Engineer: The target is a DUF4180 domain-containing protein from Devosia: MQSTAIKGVNVGFYEGPVIAAEVDSNDVIGSTYGLGIDLIAIPVEHLVDDFFWLSSGLAGAVLQKFQQYGFRVAILGDISRFTAESPSLRDFIYESNRRGQVMFLADRAALEARL

The starting nanobody, numbered sequentially along its chain, is: EVQLVESGGGLVQPGGSLRLSCAASGRTSSIVYMAWYRQAPGKGRELVAGIFSFGGTYYADSVKGRFTISRDNAKNTLYLQMNSLRPEDTAVYYCAATLRLSRAEWLRPPEDNYYWGQGTLVTVSS

This is the structural model for those sequences.
């Protein structure tokens, strides 16, 4: 995990294997050790498609794990192929982005602007 | 520890409504996520709706617009209002919750951190 401070927030950019199950989030959390990470940034290519199909339960399972450890989360990348077909996903993204604990953003520049 | 007790299931005609309740007790101030899952006969358990402590809600697309998840923090109770019920909604509905970890639990994380209720049966049939 590569870490950098952005506007006083220690951001960890996830570089590990694809997150395909709840147990994989444990490896993400473990990679934050000793870095003082406040927010975990995850590129969309590190998430399986099922993460974005909410009925699979994977998004809830992964995101709740990060909430248990007190991390903020930003998911970075183009997810238009999922949002085009899921009103539930569009609503969830809207609510999440407004609250800022979990965010879906286009790229690092968008994250920096939001912080 | 958290204990979850569901109620409100029953038999209902297609197009009808039910409200499920999940009463939480124990360390309820630590809850970070609650959800309703369901399991139809011969099928796997699937998410119906979830709610995070930060207020974010989400739904399976199959129930969006018909079901509403909500939480009464004063009563520590999770609700699922189910409207326009269909035979395909027939299932055992389970309440689930997860808690914020203490500093000690960071060092020895629990292997299974979900708390589950016993389930309540919803049957939609004419």
């Amino acid at each position: 995990m590569q870490s950098t401070a952005i506007k006083g927030v220690n951001v960890g950019f996830y570089e590990g294997p694809v997150i395909a199950a709840e147990v994989d989030s444990n490896d993400v959390i473990g990679s934050t050790y000793g870095l003082g990470i406040d927010l975990i940034a995850i590129p969309v290519e590190h998430l399986v498609d099922d993460f974005f199909w909410l009925s699979s339960g994977l998004a809830g399972a992964v995101l709740q794990k990060f909430q248990q450890y007190g991390f903020r989360v930003a998911i970075l990348g183009d997810i238009s192929r999922f949002t085009a077909e899921s009103p539930s996903l569009r609503d969830f993204i809207y609510e999440s982005n407004r609250r800022g604990q979990v965010m879906f953003l286009a790229d690092r520049a968008a994250l920096e602007a939001r912080l | 520890e958290v204990q979850l007790v569901e109620s409100g299931g029953g038999l209902v005609q297609p197009g009808g409504s039910l409200r499920l309740s999940c009463a939480a007790s124990g360390r309820t101030s630590s809850i970070v996520y609650m959800a309703w899952y369901r399991q139809a006969p011969g099928k796997g358990r699937e998410l119906v709706a979830g709610i995070f402590s930060f207020g974010g809600t989400y739904y399976a697309d199959s129930v969006k617009g018909r079901f509403t998840i909500s939480r009464d923090n004063a009563k520590n109770t999770l609700y699922l209002q189910m409207n326009s019920l269909r035979p395909e909604d027939t299932a055992v509905y389970y309440c689930a919750a997860t808690l914020r970890l203490s500093r000690a639990e960071w060092l020895r994380p629990p292997e299974d951190n979900y708390y589950w209720g016993q389930g309540t049966l919803v049957t939609v049939s004419s």

Analyst: All structures, and all verdicts on whether binding rises, falls or holds, are computed rather than measured.

Engineer: The first candidate makes two replacements in the binder, Y33->W in CDR1 and Y58->H in CDR2. Y33 rests against target Q64, while Y58 touches target L54, G60 and F92 and hydrogen-bonds to the G60 backbone. What happens?

Analyst: Predicted binding is much weaker, so the starting design remains the reference, the best design so far. No reliable pose emerges. Tryptophan may be too bulky, or histidine too polar beside L54 and F92, but the effects cannot be separated.

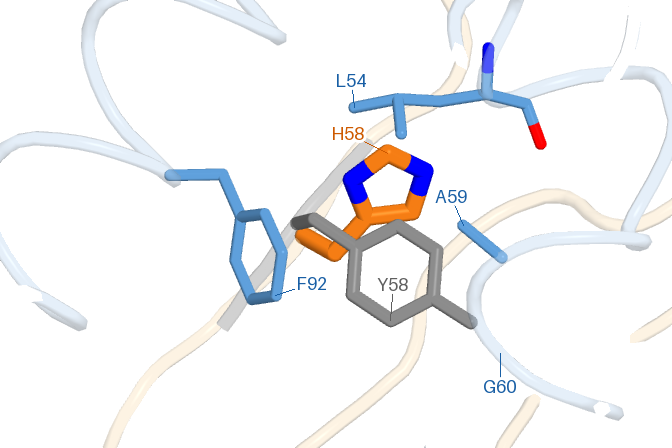
Y58->H beside target L54, G60 and F92, with the old side chain gray, the new one orange and target residues blue. Here and below, any dashes link polar atoms that lie close in one sampled model; the text counts only contacts that most of the models share.

Engineer: What about N113->D in CDR3? The asparagine lies against target Q68 and hydrogen-bonds to it.

Analyst: That is predicted to weaken binding, and it is dropped. The binder takes a different pose, with no stable contact from D113. Aspartate keeps the size but is charged and cannot donate a side-chain hydrogen bond, and either difference could matter.

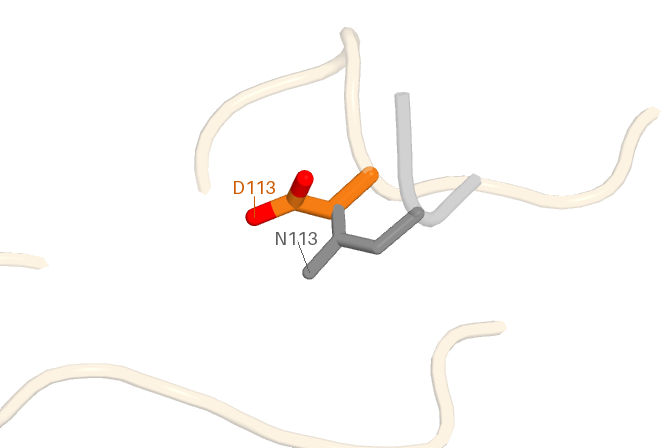
The binder replacement N113->D in close-up.

Engineer: G56 in CDR2 only grazes target R99. How does G56->L fare?

Analyst: Computed binding goes up sharply, and this candidate becomes the reference. L56 nestles against F92, E95, S96 and R99 on a target helix. It probably covers surface that glycine leaves bare, including the aromatic ring and the carbon stems of the charged side chains. Binder G55 gains a backbone hydrogen bond to target R99, and binder N113 a hydrogen bond to target E22, though some packing is lost elsewhere.

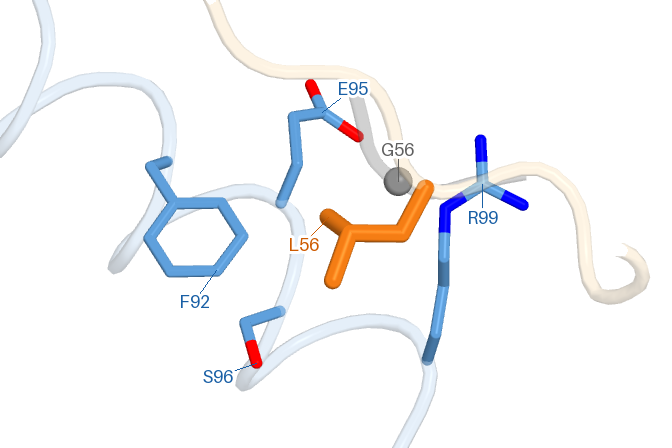
G56->L with target F92, E95, S96 and R99.

Engineer: With L56 in place, a candidate combines G55->D in CDR2 and Y114->F in CDR3. G55 has that backbone bond to target R99, and Y114 now just brushes target E22, G60, A61 and Q64. What is the result?

Analyst: Predicted binding is stronger, and both replacements join the reference. F114 settles against target E22 and A61, and the binder's P110 backbone gains a hydrogen bond to target K65. D55 only skims R99, and the bond from N113 to E22 disappears. Losing the hydroxyl may let the ring sit more snugly, but neither replacement can be credited alone.

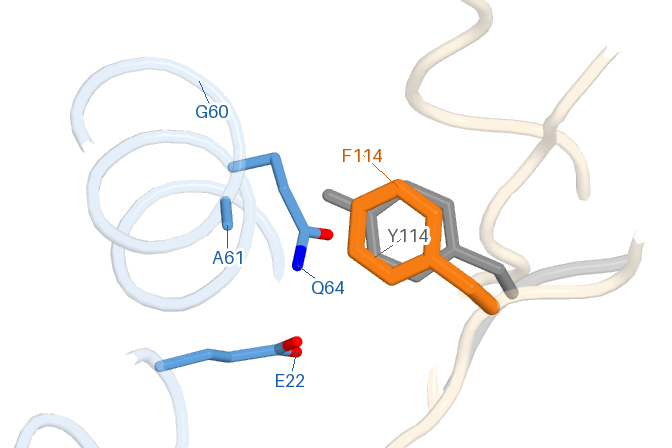
Y114->F with target E22, G60, A61 and Q64.

Engineer: In this reference, P109 in CDR3 leans on target N26. What does P109->E do?

Analyst: It is predicted to impair binding severely, so proline stays. E109 finds no lasting partner, and binder W106 loses its backbone hydrogen bond to the target's Y33. Proline's rigid ring may hold the loop in a shape that its neighbours depend on.

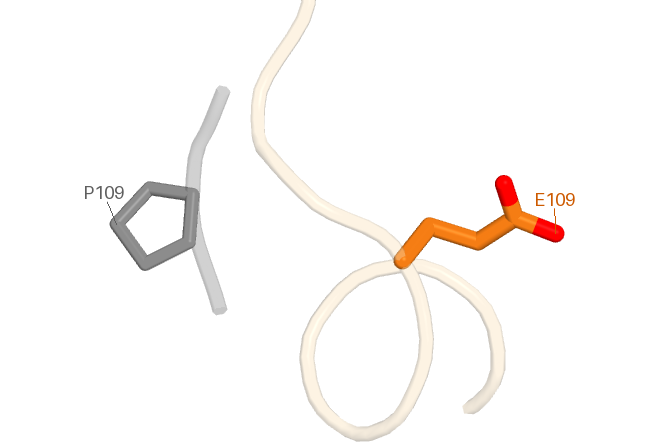
The binder replacement P109->E in close-up.

Engineer: Consider F54->N in CDR2 with T98->H in CDR3. F54 lies against target Q67, R99 and Q101. T98 touches target Q64 and hydrogen-bonds to both Q64 and Q68.

Analyst: Computed binding goes down steeply, and neither is kept. The binder cannot be placed with confidence. Asparagine lacks the broad face of phenylalanine, and histidine may crowd the site that threonine fits, so either could be responsible.

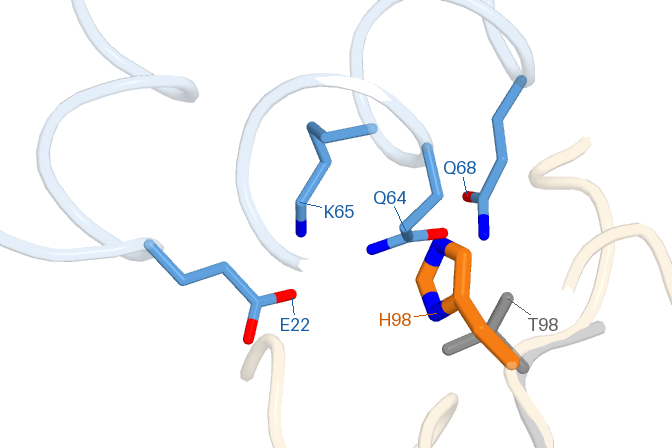
T98->H with target E22, Q64, K65 and Q68.

Engineer: And P109->G, at the proline that meets target N26?

Analyst: Predicted binding is far weaker, and the reference stands. There is no trustworthy pose to inspect. Glycine removes the ring and frees the backbone, so the result fits the idea that this loop needs restraint.

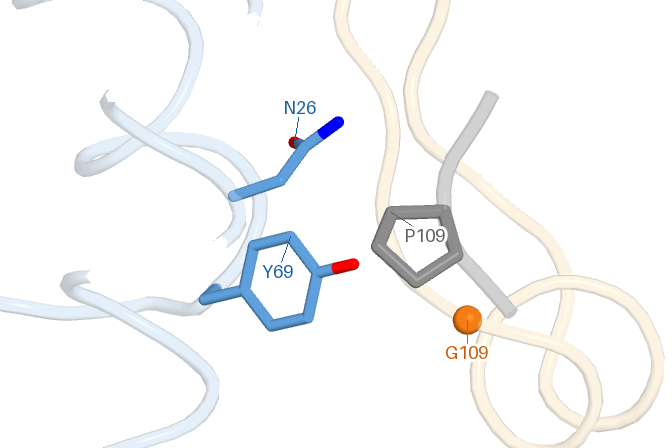
P109->G with target N26 and Y69.

Engineer: How about F52->Y together with L56->N, both in CDR2? F52 contacts target L63, Q64 and F92, and L56 covers target F92, E95, S96 and R99.

Analyst: The pair is predicted to weaken binding greatly and is set aside. The binding arrangement is uncertain. Both replacements bring polar groups to a hydrophobic patch around target F92, where burying them is probably costly, but the share of each is unknown.

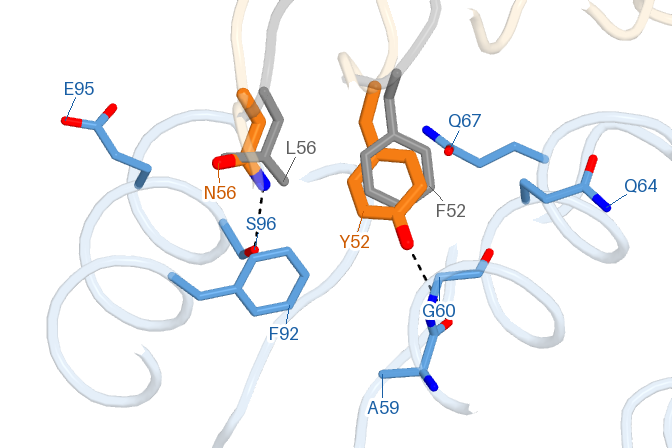
F52->Y and L56->N with target residues including Q64, F92, E95 and S96.

Engineer: What if the proline against target N26 becomes serine, P109->S?

Analyst: Computed binding goes down a long way, and P109 is retained. S109 makes no consistent contact. Binder W106 and P110 lose their backbone bonds to target Y33 and K65, and binder F114 parts from target E22. Since glutamate, glycine and serine all fare badly, the likely common cause is the missing proline ring.

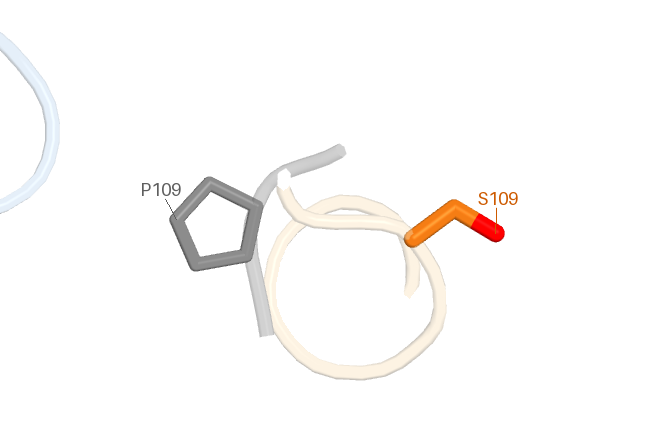
The binder replacement P109->S in close-up.

Engineer: Another candidate pairs Y58->V with D112->Y in CDR3. Y58 rests on target L54 and F92, and D112 sits near the like-charged target E22. How does it compare?

Analyst: Predicted binding is about the same, so the reference keeps Y58 and D112. V58 still reaches L54 and F92, while Y112 has no settled contact. A smaller hydrophobic side chain may be enough at 58. Removing the charge pairing brings no evident benefit, although opposing effects could be cancelling.

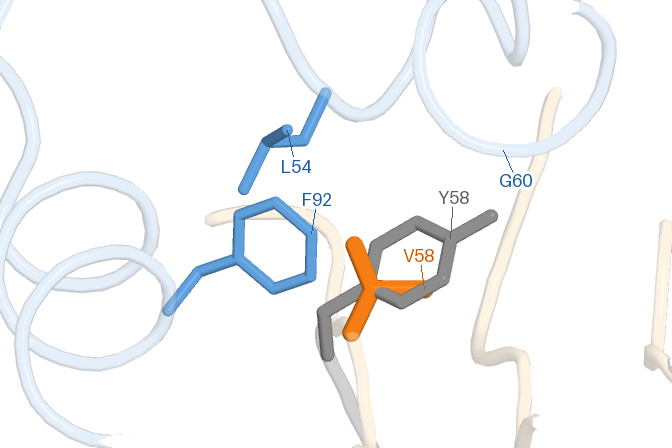
Y58->V with target L54, G60 and F92.

Engineer: What follows from F54->E plus F114->Y? F54 meets target Q67, R99 and Q101, and F114 meets target E22 and A61.

Analyst: Together they are predicted to impair binding heavily, and both phenylalanines stay. The pose shifts, neither new side chain holds a contact, and binder V32, L47 and W106 lose contacts too. Glutamate forms no salt bridge with target R99, which suggests that the site favors a ring over an opposite charge. The restored hydroxyl at 114 may also contribute.

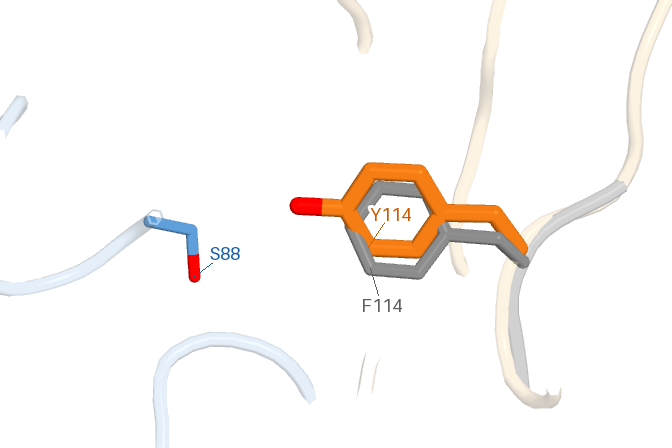
F114->Y with target S88.

Engineer: Binder N113 hydrogen-bonds to target Q68 in the reference. What does N113->E give?

Analyst: Much weaker predicted binding, so asparagine remains. No dependable pose is found. Both acidic replacements here lose ground, perhaps because a negative charge is unwelcome next to binder D112 and near target E22.

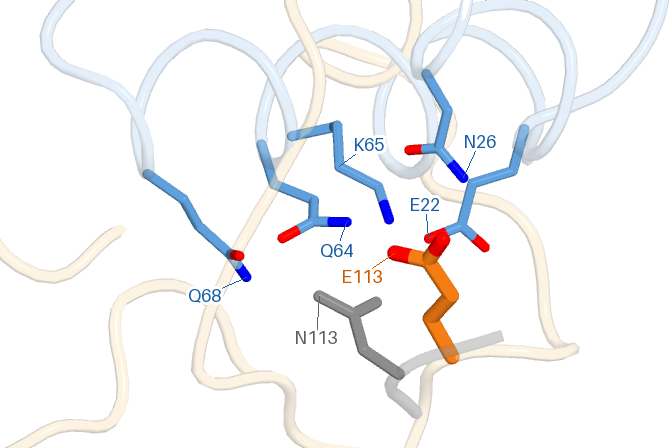
N113->E with target E22, N26, Q64, K65 and Q68.

Engineer: How does F54->H do on its own, changing the ring that lies on target Q67, R99 and Q101?

Analyst: Computed binding goes down sharply, and the candidate is discarded. Its pose is unresolved, but this single replacement shows that position 54 matters in itself. An aromatic ring is apparently not enough when it is smaller and more polar than phenylalanine's.

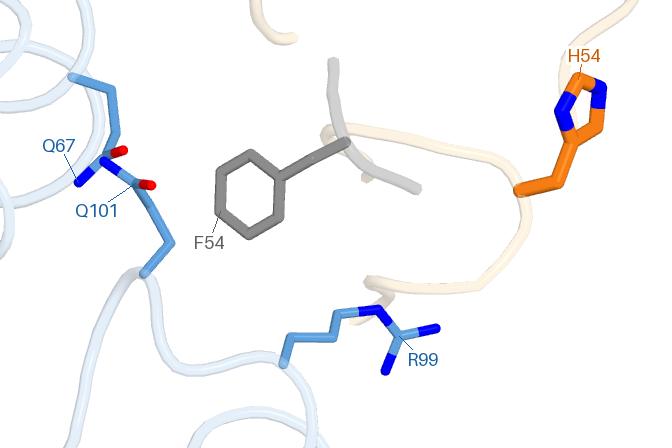
F54->H with target Q67, R99 and Q101.

Engineer: Suppose F54->H, at that same site, comes with W106->S in CDR3. W106 presses on target Y69, and its backbone hydrogen-bonds to target Y33 and Y69.

Analyst: Predicted binding is again far weaker than for the reference, which is unchanged. There is no convincing pose. Because F54->H alone already causes a large loss, this says little about W106.

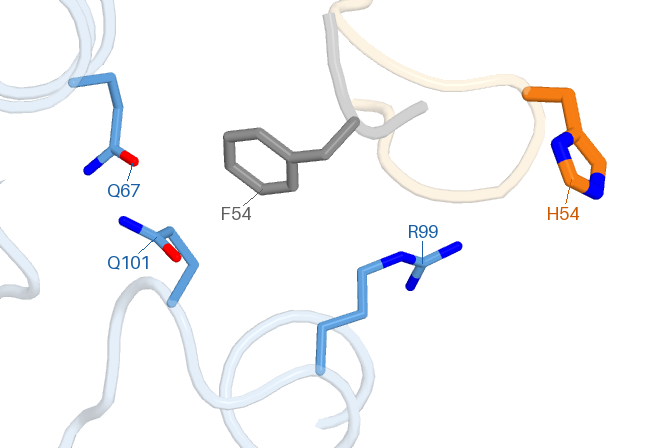
F54->H in the paired candidate, with target Q67, R99 and Q101.

Engineer: What about F114->S, where the ring sits against target E22 and A61?

Analyst: It is predicted to weaken binding by a wide margin, so F114 is kept. Serine has no firm contact, and the backbone bonds from binder W106 and P110 to target Y33 and K65 vanish. The ring probably both covers target surface and helps seat CDR3.

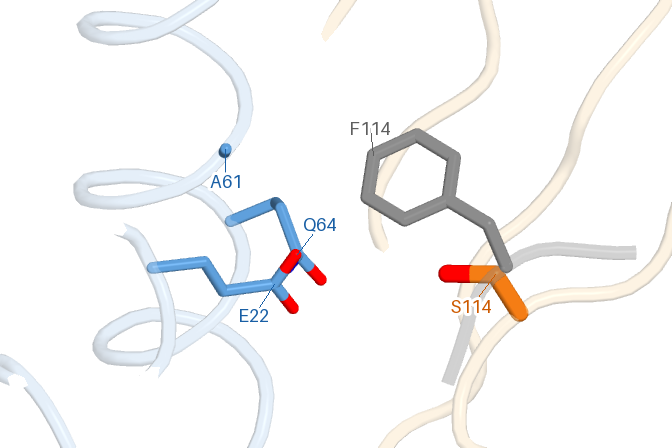
F114->S with target E22, A61 and Q64.

Engineer: The binder's own Y33 now touches target G60 and Q64. What is the effect of Y33->R?

Analyst: Computed binding goes down greatly, and tyrosine stays. R33 keeps both contacts and even adds a hydrogen bond to Q64. However, binder V32, L47 and Y58 lose their packing against target Q68, G57 and L54, respectively. The added bond seems not to repay a poorer fit across the interface.

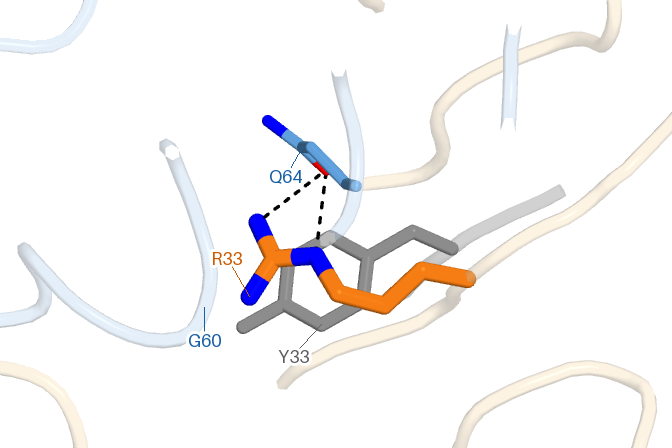
Y33->R with target G60 and Q64.

Engineer: And L56->F? The leucine spans target F92, E95, S96 and R99.

Analyst: Predicted binding is much weaker, so leucine is retained. F56 keeps only F92 and E95, the pose shifts, and binder V32, Y33 and L47 lose contacts. Hydrophobicity alone appears insufficient: the larger, rigid ring probably cannot fit as leucine does.

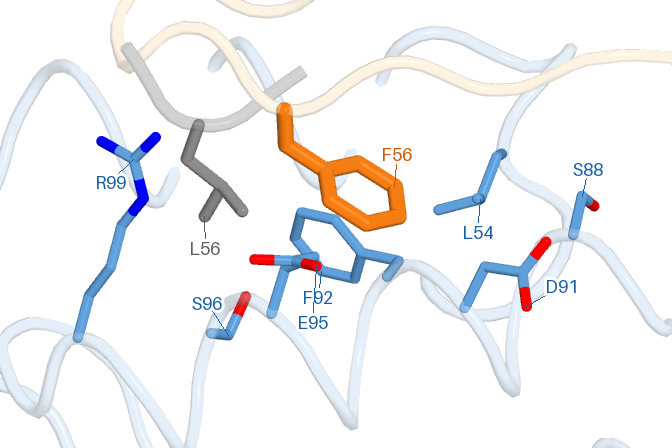
L56->F with target residues including F92, E95, S96 and R99.

Engineer: Which design is best overall?

Analyst: The one carrying G55->D, G56->L and Y114->F. Its predicted binding is far stronger than the starting design's, and its interface is modelled with confidence. Its sequence is: EVQLVESGGGLVQPGGSLRLSCAASGRTSSIVYMAWYRQAPGKGRELVAGIFSFDLTYYADSVKGRFTISRDNAKNTLYLQMNSLRPEDTAVYYCAATLRLSRAEWLRPPEDNFYWGQGTLVTVSS

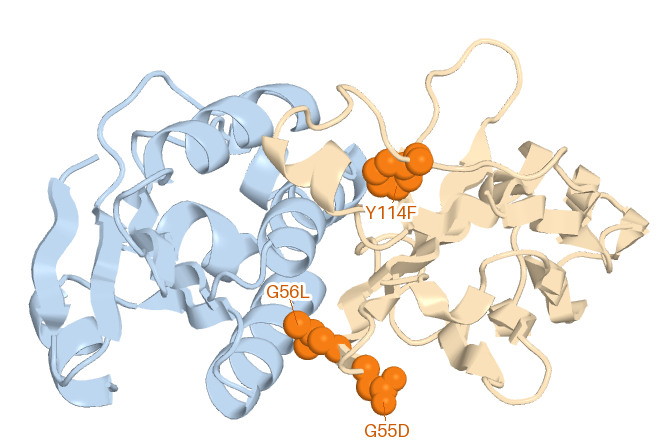
The whole final complex, with the target pale blue, the binder pale orange and the side chains from G55->D, G56->L and Y114->F as orange spheres.

Engineer: What does this target want from a binder?

Analyst: The predictions favor closely fitted hydrophobic side chains against its helices. In CDR2, binder F52, L56 and Y58 gather around target F92. Leucine at 56 is the clearest single gain, and valine appears tolerable at 58, though it is seen only in a pair. Position 54 favors phenylalanine against target Q67, R99 and Q101, and binder position 33 favors tyrosine over arginine beside target Q64.

In CDR3, they favor proline at 109 against target N26, a neutral asparagine at 113 bonding to target Q68, and phenylalanine at 114 against target E22 and A61. The model also has binder T98 bonding to target Q64 and Q68, and framework residues L47, D61 and K64 engaging target S55, S88 and D91, respectively, but no candidate isolates their importance.

The predictions argue against acids at 113, loss of the proline at 109, small or polar side chains at 54 and 114, and phenylalanine at 56. They favor a side chain that suits its own site while preserving the fit of the rest of the interface.